# An antibody Fv against a ficolin-2-like protein

Target, a ficolin-2-like protein from Eumetazoa (possibly a single domain): MVYPRDNLGGFLVFCDMDTDGGGWTVFQRRQDGTVDFYRGWADYKTGFPSNLNGEFWLGNDNLYRLAVQKVYRLRVDLEDVEGNTAYAAYDTFAISPESQNYKLHIGTYSGTAGDSLMLHDGKPFSTKDRDNDDRTYSCAQSHKGAWWYTSCHYSNLNGLYHLGTHGSFADGVIWYHWKGHNYSLKRTEMKIRPAP

Starting design: VH: QVQLLESGAVLARPGTSVKISCKASGFTDTNGWTHWVKQRPGQGLEWIGGNNPSKGKTMYDPKFQGRVTITADTSTSTVFMELSSLRSEDTAVYYCARYDSNGLLYWGQGTLVTVSS VL: DIQMTQSPSSLSASVGDRVTITCKASQDLIYLDSWYQQKPEKAPKSLIYYTSYLADGVPSRFSGSGSGTDYTLTISSLQPEDFATYYCLQDSRRPLTFGGGTKVEIK

Computed backbone of the complex, before any changes:
């Protein structure tokens, strides 16, 4: 585990030193369904759980503090239940501070998974107790997650861990352009690295 | 079992106001939006606005802004719509509608408002 | 505002016919919120939500499909009780908007 620090004080991160030349800071992981991701704004703000070796969300405040200091790129690594993998990459990544509801900012897509995040560019973050989406009902409550929802999503990586095909609409761990709205992924990692 | 029950039919004169109600029962969530929808005789449906009392939010279609007021009483699970400065073209059936927690939209039975001299 | 263009505006068909009704949105909806049925002097009744999910008690002859801007309601074998007007509804972006309706008449 590498422990990078910024000039505003330090916090623990998980680093991926192997993928695409390494140097990635992981801010989200799904792998086994042991952590509850259907949580409120306060938990997504501060991050959960404290252990970074399993499933986790780093925390929107921590993610903002990392991303504001440099131009970052985003990588999303995905795995289905059969062991097939795919990825998405964005040449810039940032989020706004909490005063602007952690609004997502991403750049140009590349990868093998299809682009299920560009729809969410410019959208604020929503949780089950804070609805900032574009529908007249809560996307977070309907799809059992927390995300930069619009109407509602083409991705839902913080959704319920259904593991494979599921009948409930779009509430799983979803990357639409790879597996559709009714297929929940086995493994995800969202990670950032400074741009060159 | 889910039900939306609207208040009874109203006969009103032009220039007056009407206030109609929609009482919800059987809904399991507490954060539902209630919408109001107008249907003139022989016409399609038109959205008026909506209210979410738990979030303290109300929205209106611009065509109705300034003449319609949507309010709620959370203690009775009732949403109200008041339409002022009534005209003959306000003669319509007014429906309330609300999503359940799964995204299915439920409808009230409708309230006929007739505006005549 | 998202415009919902529904076609046809009316149709006549015989019992047993396959009937297809379409809604086209002016922008990507991701999914269509509802198809509903309305009989004369009755309240609307929701048939389908999330593009293709049947509401409880709706016969399996009803189906929905589509994505993006193009959505379809199909009645596979028209029954006498299916005489009604059918509407689509989007809630992808405020304000809520409805299709203009399709009146299905039974010969």
């Amino acid at each position: 585990m590498v422990y990078p620090r910024d000039n505003l004080g330090g916090f623990l991160v998980f680093c991926d030193m192997d993928t695409d030349g390494g140097g990635w800071t992981v801010f989200q992981r799904r792998q086994d369904g042991t952590v509850d991701f259907y949580r409120g704004w306060a938990d997504y703000k501060t991050g959960f759980p404290s252990n970074l070796n399993g499933e986790f969300w780093l925390g929107n405040d921590n993610l903002y503090r990392l991303a504001v200091q440099k131009v970052y790129r985003l990588r999303v690594d995905l795995e289905d239940v059969e062991g097939n993998t795919a990825y998405a990459a964005y040449d810039t990544f940032a989020i706004s501070p909490e005063s602007q509801n952690y609004k997502l900012h991403i750049g140009t897509y590349s990868g093998t998974a299809g682009d299920s995040l560009m729809l969410h560019d410019g959208k604020p973050f929503s949780t089950k107790d804070r609805d900032n989406d574009d529908r007249t009902y809560s996307c977070a409550q309907s799809h059992k997650g927390a995300w930069w929802y619009t109407s509602c999503h083409y991705s839902n990586l913080n959704g319920l861990y259904h593991l494979g095909t599921h009948g409930s609409f779009a509430d799983g761990v979803i990357w639409y352009h790879w597996k559709g709205h009714n297929y929940s992924l086995k493994r995800t990692e969202m990670k950032i690295r400074p741009a060159p | 079992q889910v039900q939306l029950l609207e208040s009874g039919a109203v006969l009103a004169r032009p220039g007056t106001s009407v206030k109609i109600s929609c009482k919800a029962s059987g809904f399991t969530d507490t954060n539902g939006w209630t919408h109001w929808v107008k249907q003139r005789p022989g016409q399609g449906l038109e959205w008026i606005g909506g209210n979410n009392p738990s979030k303290g939010k109300t929205m209106y279609d611009p065509k109705f802004q300034g003449r319609v007021t949507i309010t709620a009483d959370t203690s009775t699970s009732t949403v109200f719509m008041e339409l002022s400065s009534l005209r003959s073209e306000d003669t319509a059936v007014y429906y309330c509608a609300r999503y359940d927690s799964n995204g299915l939209l439920y409808w009230g039975q409708g309230t006929l408002v007739t505006v005549s001299s | 505002d998202i415009q919902m263009t529904q076609s046809p505006s009316s149709l006549s068909a015989s019992v047993g016919d396959r009937v297809t009704i379409t809604c086209k949105a002016s922008q990507d909806l991701i999914y269509l919120d509802s198809w509903y049925q309305q009989k004369p002097e009755k309240a609307p009744k929701s048939l389908i939500y999330y593009t293709s999910y049947l509401a409880d008690g709706v016969p399996s002859r009803f189906s929905g499909s589509g994505s993006g801007t193009d959505y379809t309601l199909t009645i596979s074998s028209l029954q006498p009780e299916d005489f009604a007007t059918y509407y689509c509804l989007q809630d992808s972006r405020r304000p809520l908007t409805f299709g203009g309706g399709t009146k299905v008449e039974i010969k």

Binder residues carry the prefix H: (heavy chain) or L: (light chain), target residues carry none, and numbering is sequential along each chain. All structures and binding outcomes were computed, and none was measured.

The starting design sat around the target loop bearing R135, T136 and Y137. L:D33 formed a salt bridge with R135, L:Y31 packed against that arginine, and H:W33, H:H35 and CDR-L3 surrounded T136. To the sides, CDR-L2 covered F169 and L:I30 lay against L119 and Y154. Each trial mutated the working design, the best one up to that point, and was compared with it.

## The F169 and Y137 rings

Trial 1 made L:Y50R/L:Y53W. Both tyrosines had packed on F169, and L:Y53 had also hydrogen-bonded to N182 and the G167 backbone. The pair rendered the binder far less potent in the prediction and was dropped. No reliable pose emerged. A charge or a bulkier ring may fit poorly beside F169, but the two effects were not separated.

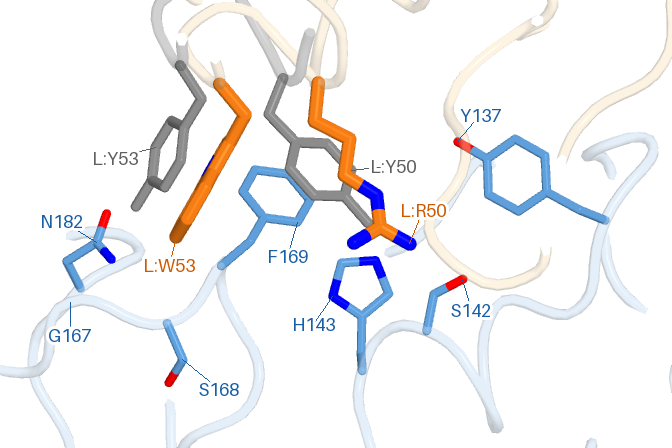
L:Y50R/L:Y53W near G167, F169 and N182, with old side chains gray, new ones orange and target residues blue. These views use one predicted model apiece and draw its polar contacts as dashes; the description keeps to bonds found in a majority of the models.

Trial 2 made H:Y99F, removing the hydroxyl from a ring that packed on Y137. With it in place, the binder was predicted to outperform the working design, and the mutation was kept. The ring still met Y137, and the H:S101 backbone gained a hydrogen bond to S142. The hydroxyl had shown no bond to the target, so it may have cost desolvation for no return.

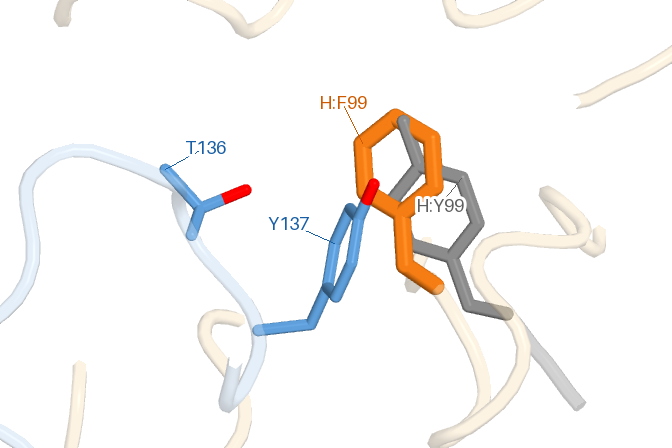
H:Y99F beside T136 and Y137.

## Around R135, T136 and Y137

Trial 3 made L:L29I/L:S92K, at residues whose backbones hydrogen-bonded to R135 and S151, respectively. Introducing them weakened predicted binding, and they were set aside. The lysine kept the S151 bond and packed there, but L:I29 only grazed R135, and L:R94 bonded to the backbone of D134 instead of R135. The hold on this loop may have shifted unfavorably.

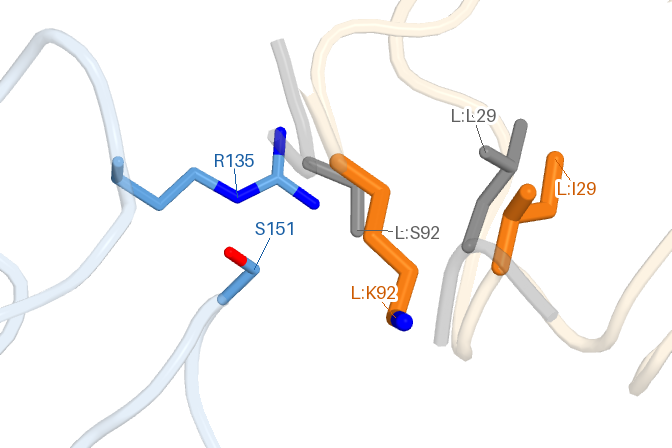
L:L29I/L:S92K with R135 and S151.

Trial 4 made H:N31D/H:G103M. The asparagine had brushed Q141, and the glycine Y137 and S142. Modelled binding worsened greatly, so neither was retained. The aspartate bonded to Q141 and the methionine packed on Y137, yet the bonds from H:S101 to S142 and from the L:Y31 side chain to R135 disappeared. The methionine may have crowded its neighbors.

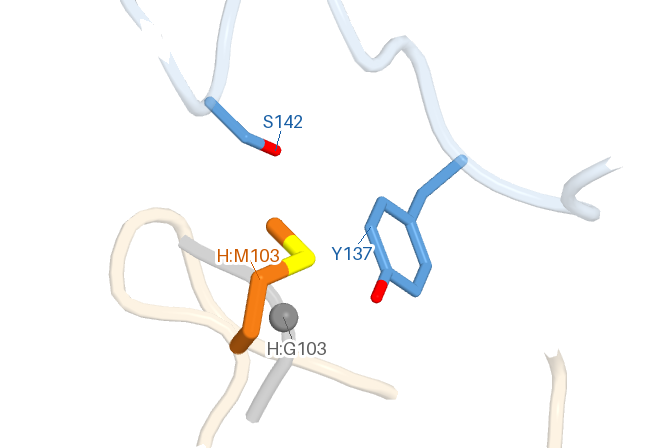
H:G103M next to Y137 and S142.

Trial 5 made L:D91N/L:R93N. L:D91 had packed on R135 and T136 and hydrogen-bonded to both the side chain and backbone of T136, while L:R93 by then only skimmed D134. Much weaker binding was computed, and the pair was discarded. L:N91 bonded to T136 and, through its backbone, to R135, but lost the packing and the bond to the T136 backbone. A carboxylate may be the better acceptor this close to an arginine.

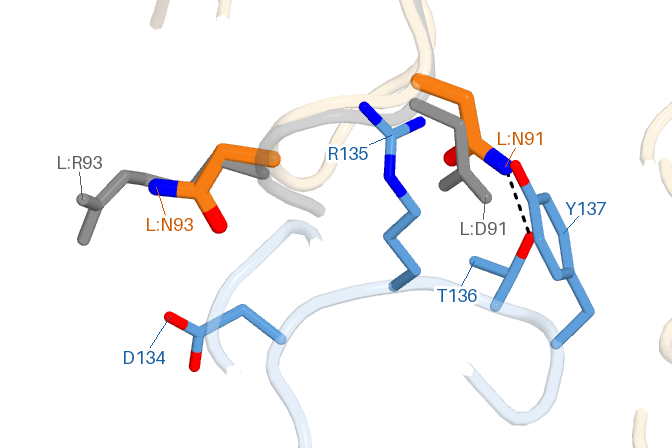
L:D91N/L:R93N along D134, R135, T136 and Y137.

Trial 6 examined H:G32S/L:L29I. The glycine had lightly touched T136, and the leucine's backbone had bonded to R135. Predicted binding was enhanced, and both mutations were carried forward. L:I29 kept the bond this time, while H:S32 grazed T136 and Y137. These contacts do not explain the gain, though the result suggests that the lysine was the liability in trial 3.

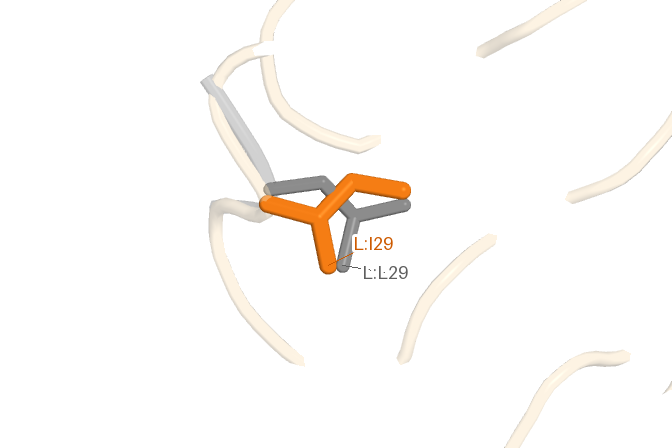
L:L29I, with no target residue close enough to be drawn.

## CDR-L1 and its neighbors

Trial 7 made L:Y31I/L:S92Q. The tyrosine had hydrogen-bonded to R135 and Y137 and packed on R135 and F169, and the serine's backbone had bonded to S151. The pair left the binder far less potent by prediction and was not kept. No dependable pose was found. Isoleucine offers neither a flat ring nor a hydroxyl, a plausible cause, although the glutamine may have contributed.

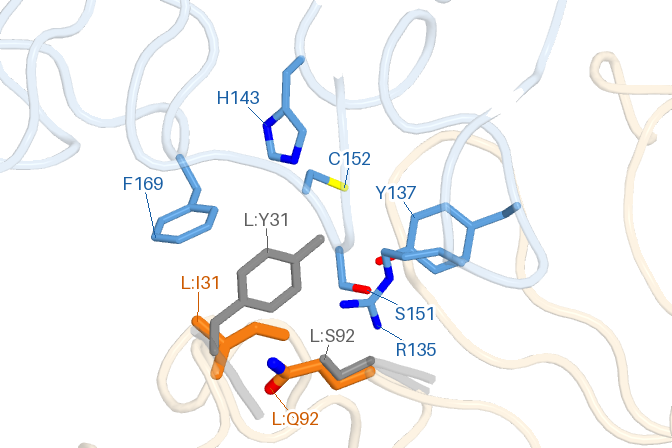
L:Y31I/L:S92Q among R135, Y137, S151 and F169.

Trial 8 made L:I30G/L:S92Y. L:I30 had packed on L119, S151 and Y154, and L:S92 had its backbone bond to S151. This binder was predicted to underperform the working design by a wide margin and was dropped. Its pose was again uncertain. Glycine would leave the largely hydrophobic patch uncovered, and tyrosine may be too large for position L:92.

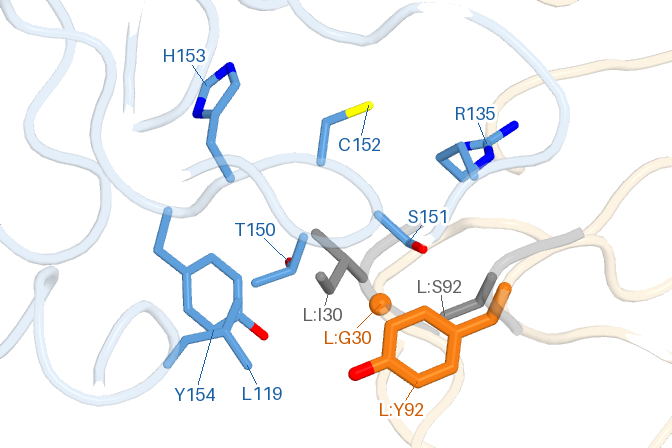
L:I30G/L:S92Y near L119, S151 and Y154.

Trial 9 made L:Y50L, replacing a ring that lay against H143 and F169. Once it was introduced, expected binding weakened, so the tyrosine stayed. Leucine reached F169 but not H143, and new contacts from L:Y31 to C152 and L:D33 to Y137 did not compensate. A broad aromatic side chain probably spans the two target rings better.

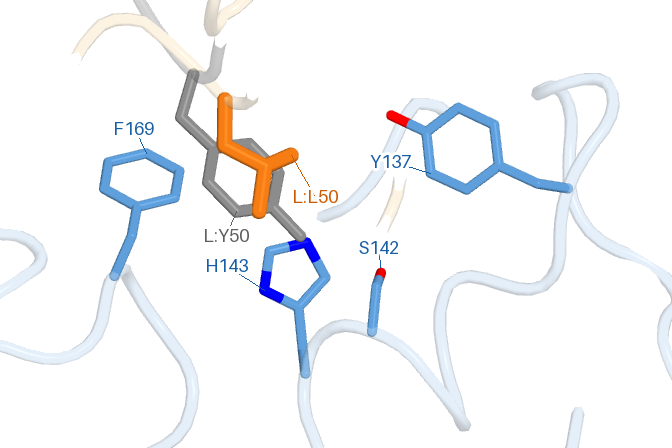
L:Y50L beside H143 and F169.

## Either side of the R135 loop

Trial 10 made L:A55V/L:R94L. The alanine had no persistent target contact, while the arginine packed on T136 and bonded to the R135 backbone. Modelled binding improved, and both mutations were adopted. L:V55 remained off the interface, L:L94 kept the packing without the bond, and H:S101 now bonded to S142 backbone to backbone. Leucine may cover the threonine's methyl group without bringing a charge near R135, but neither mutation was tested alone.

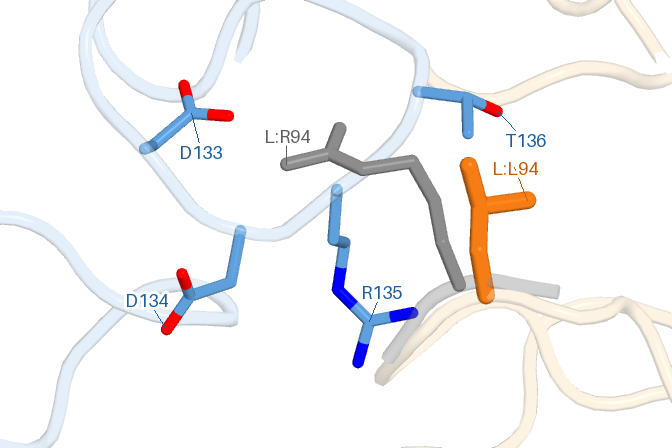
L:R94L with D134, R135 and T136.

Trial 11 made H:G103D, at the glycine that just reached Y137. Weaker binding was computed, and the glycine was retained. The aspartate packed on Y137 and bonded to S142, but H:W33 and H:H35 lost hydrogen bonds to T136, as did H:K55 to D131. As in trial 4, a side chain here seemed to gain local contacts while disturbing others.

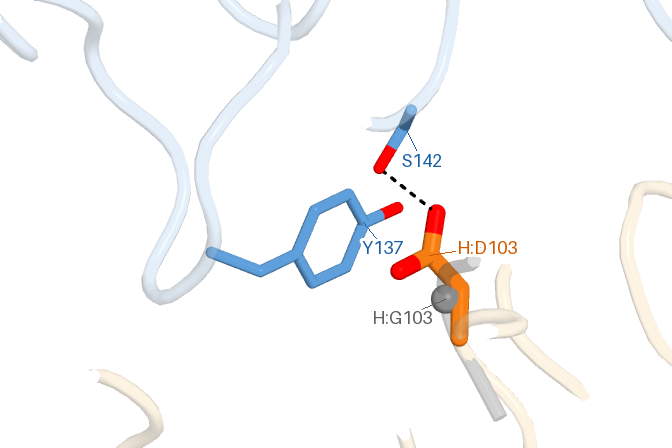
H:G103D next to Y137 and S142.

Trial 12 examined L:D33Q, at the aspartate salt-bridged to R135. Predicted binding was sharply diminished, and the mutation was rejected. No trustworthy pose remained. Glutamine is longer and neutral, so it probably left R135 without a well-placed countercharge.

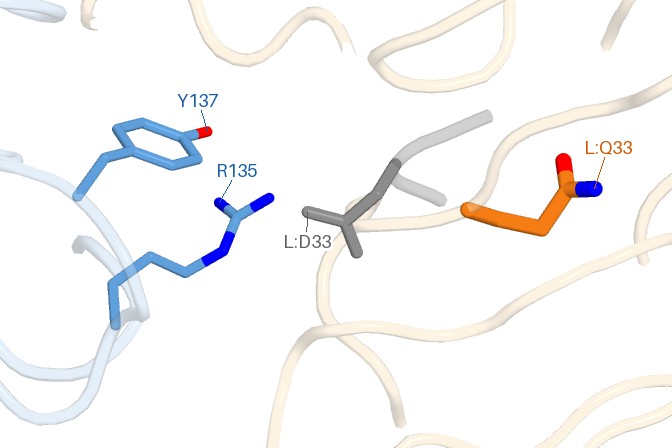
L:D33Q with R135 and Y137.

## The acidic edge at D131 and D134

Trial 13 made H:S54E/L:R93S. The serine had no lasting target contact, and the arginine only brushed D134. The pair made the binder neither more nor less potent in the prediction and was not adopted. H:E54 found no steady partner, and L:S93 grazed D134. This apparent tolerance at L:93 points to L:D91N as the likelier problem in trial 5.

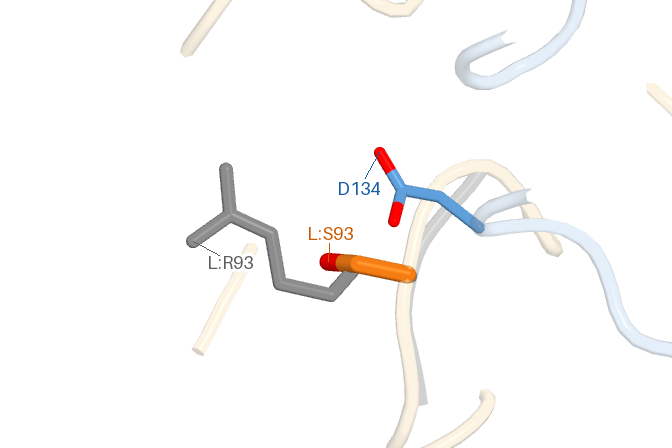
L:R93S near D134.

Trial 14 made H:K55S. The lysine had packed on D131, formed a salt bridge with it and bonded to its backbone. With serine in place, the binder roughly matched the working design in predicted binding, so the lysine stayed. Serine made no steady target contact. The bridge was perhaps solvent-exposed and therefore worth little.

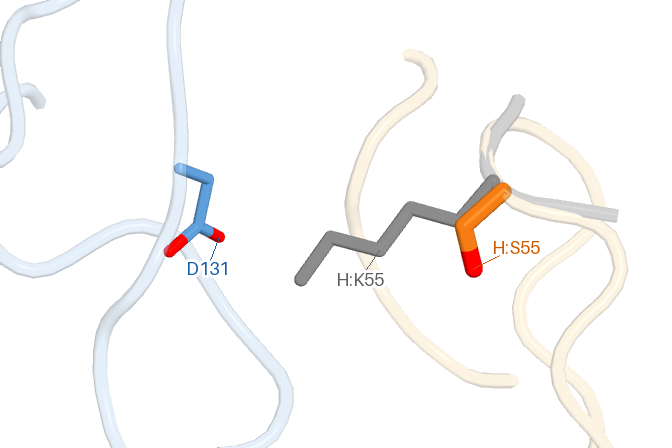
H:K55S beside D131.

## What the target wants

The best design came from trial 10 and carried H:G32S/H:Y99F/L:L29I/L:A55V/L:R94L. It had a confidently modelled interface and far better predicted binding than the start.

Final design: VH: QVQLLESGAVLARPGTSVKISCKASGFTDTNSWTHWVKQRPGQGLEWIGGNNPSKGKTMYDPKFQGRVTITADTSTSTVFMELSSLRSEDTAVYYCARFDSNGLLYWGQGTLVTVSS VL: DIQMTQSPSSLSASVGDRVTITCKASQDIIYLDSWYQQKPEKAPKSLIYYTSYLVDGVPSRFSGSGSGTDYTLTISSLQPEDFATYYCLQDSRLPLTFGGGTKVEIK

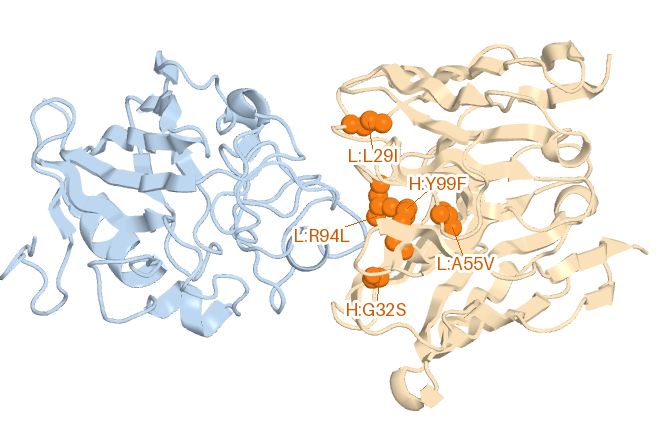
The whole final complex, with the target pale blue, the binder pale orange and side chains that differ from the start as orange spheres.

The predictions favor an interface built on R135, T136 and Y137. The clearest single-mutation evidence supports aspartate at L:33 for R135, phenylalanine at H:99 for Y137, tyrosine at L:50 across H143 and F169, and glycine at H:103. Paired mutations suggest keeping the tyrosines at L:31 and L:53, a hydrophobic L:30 against L119 and Y154, and aspartate at L:91. Leucine at L:94 appears to suit T136, alongside the untested H:W33 and H:H35.

The predictions disfavor neutralizing the acids near R135, replacing the tyrosines around F169, and adding bulk at H:103 or, less certainly, L:92. Positive charges facing D131 and D134 appear dispensable.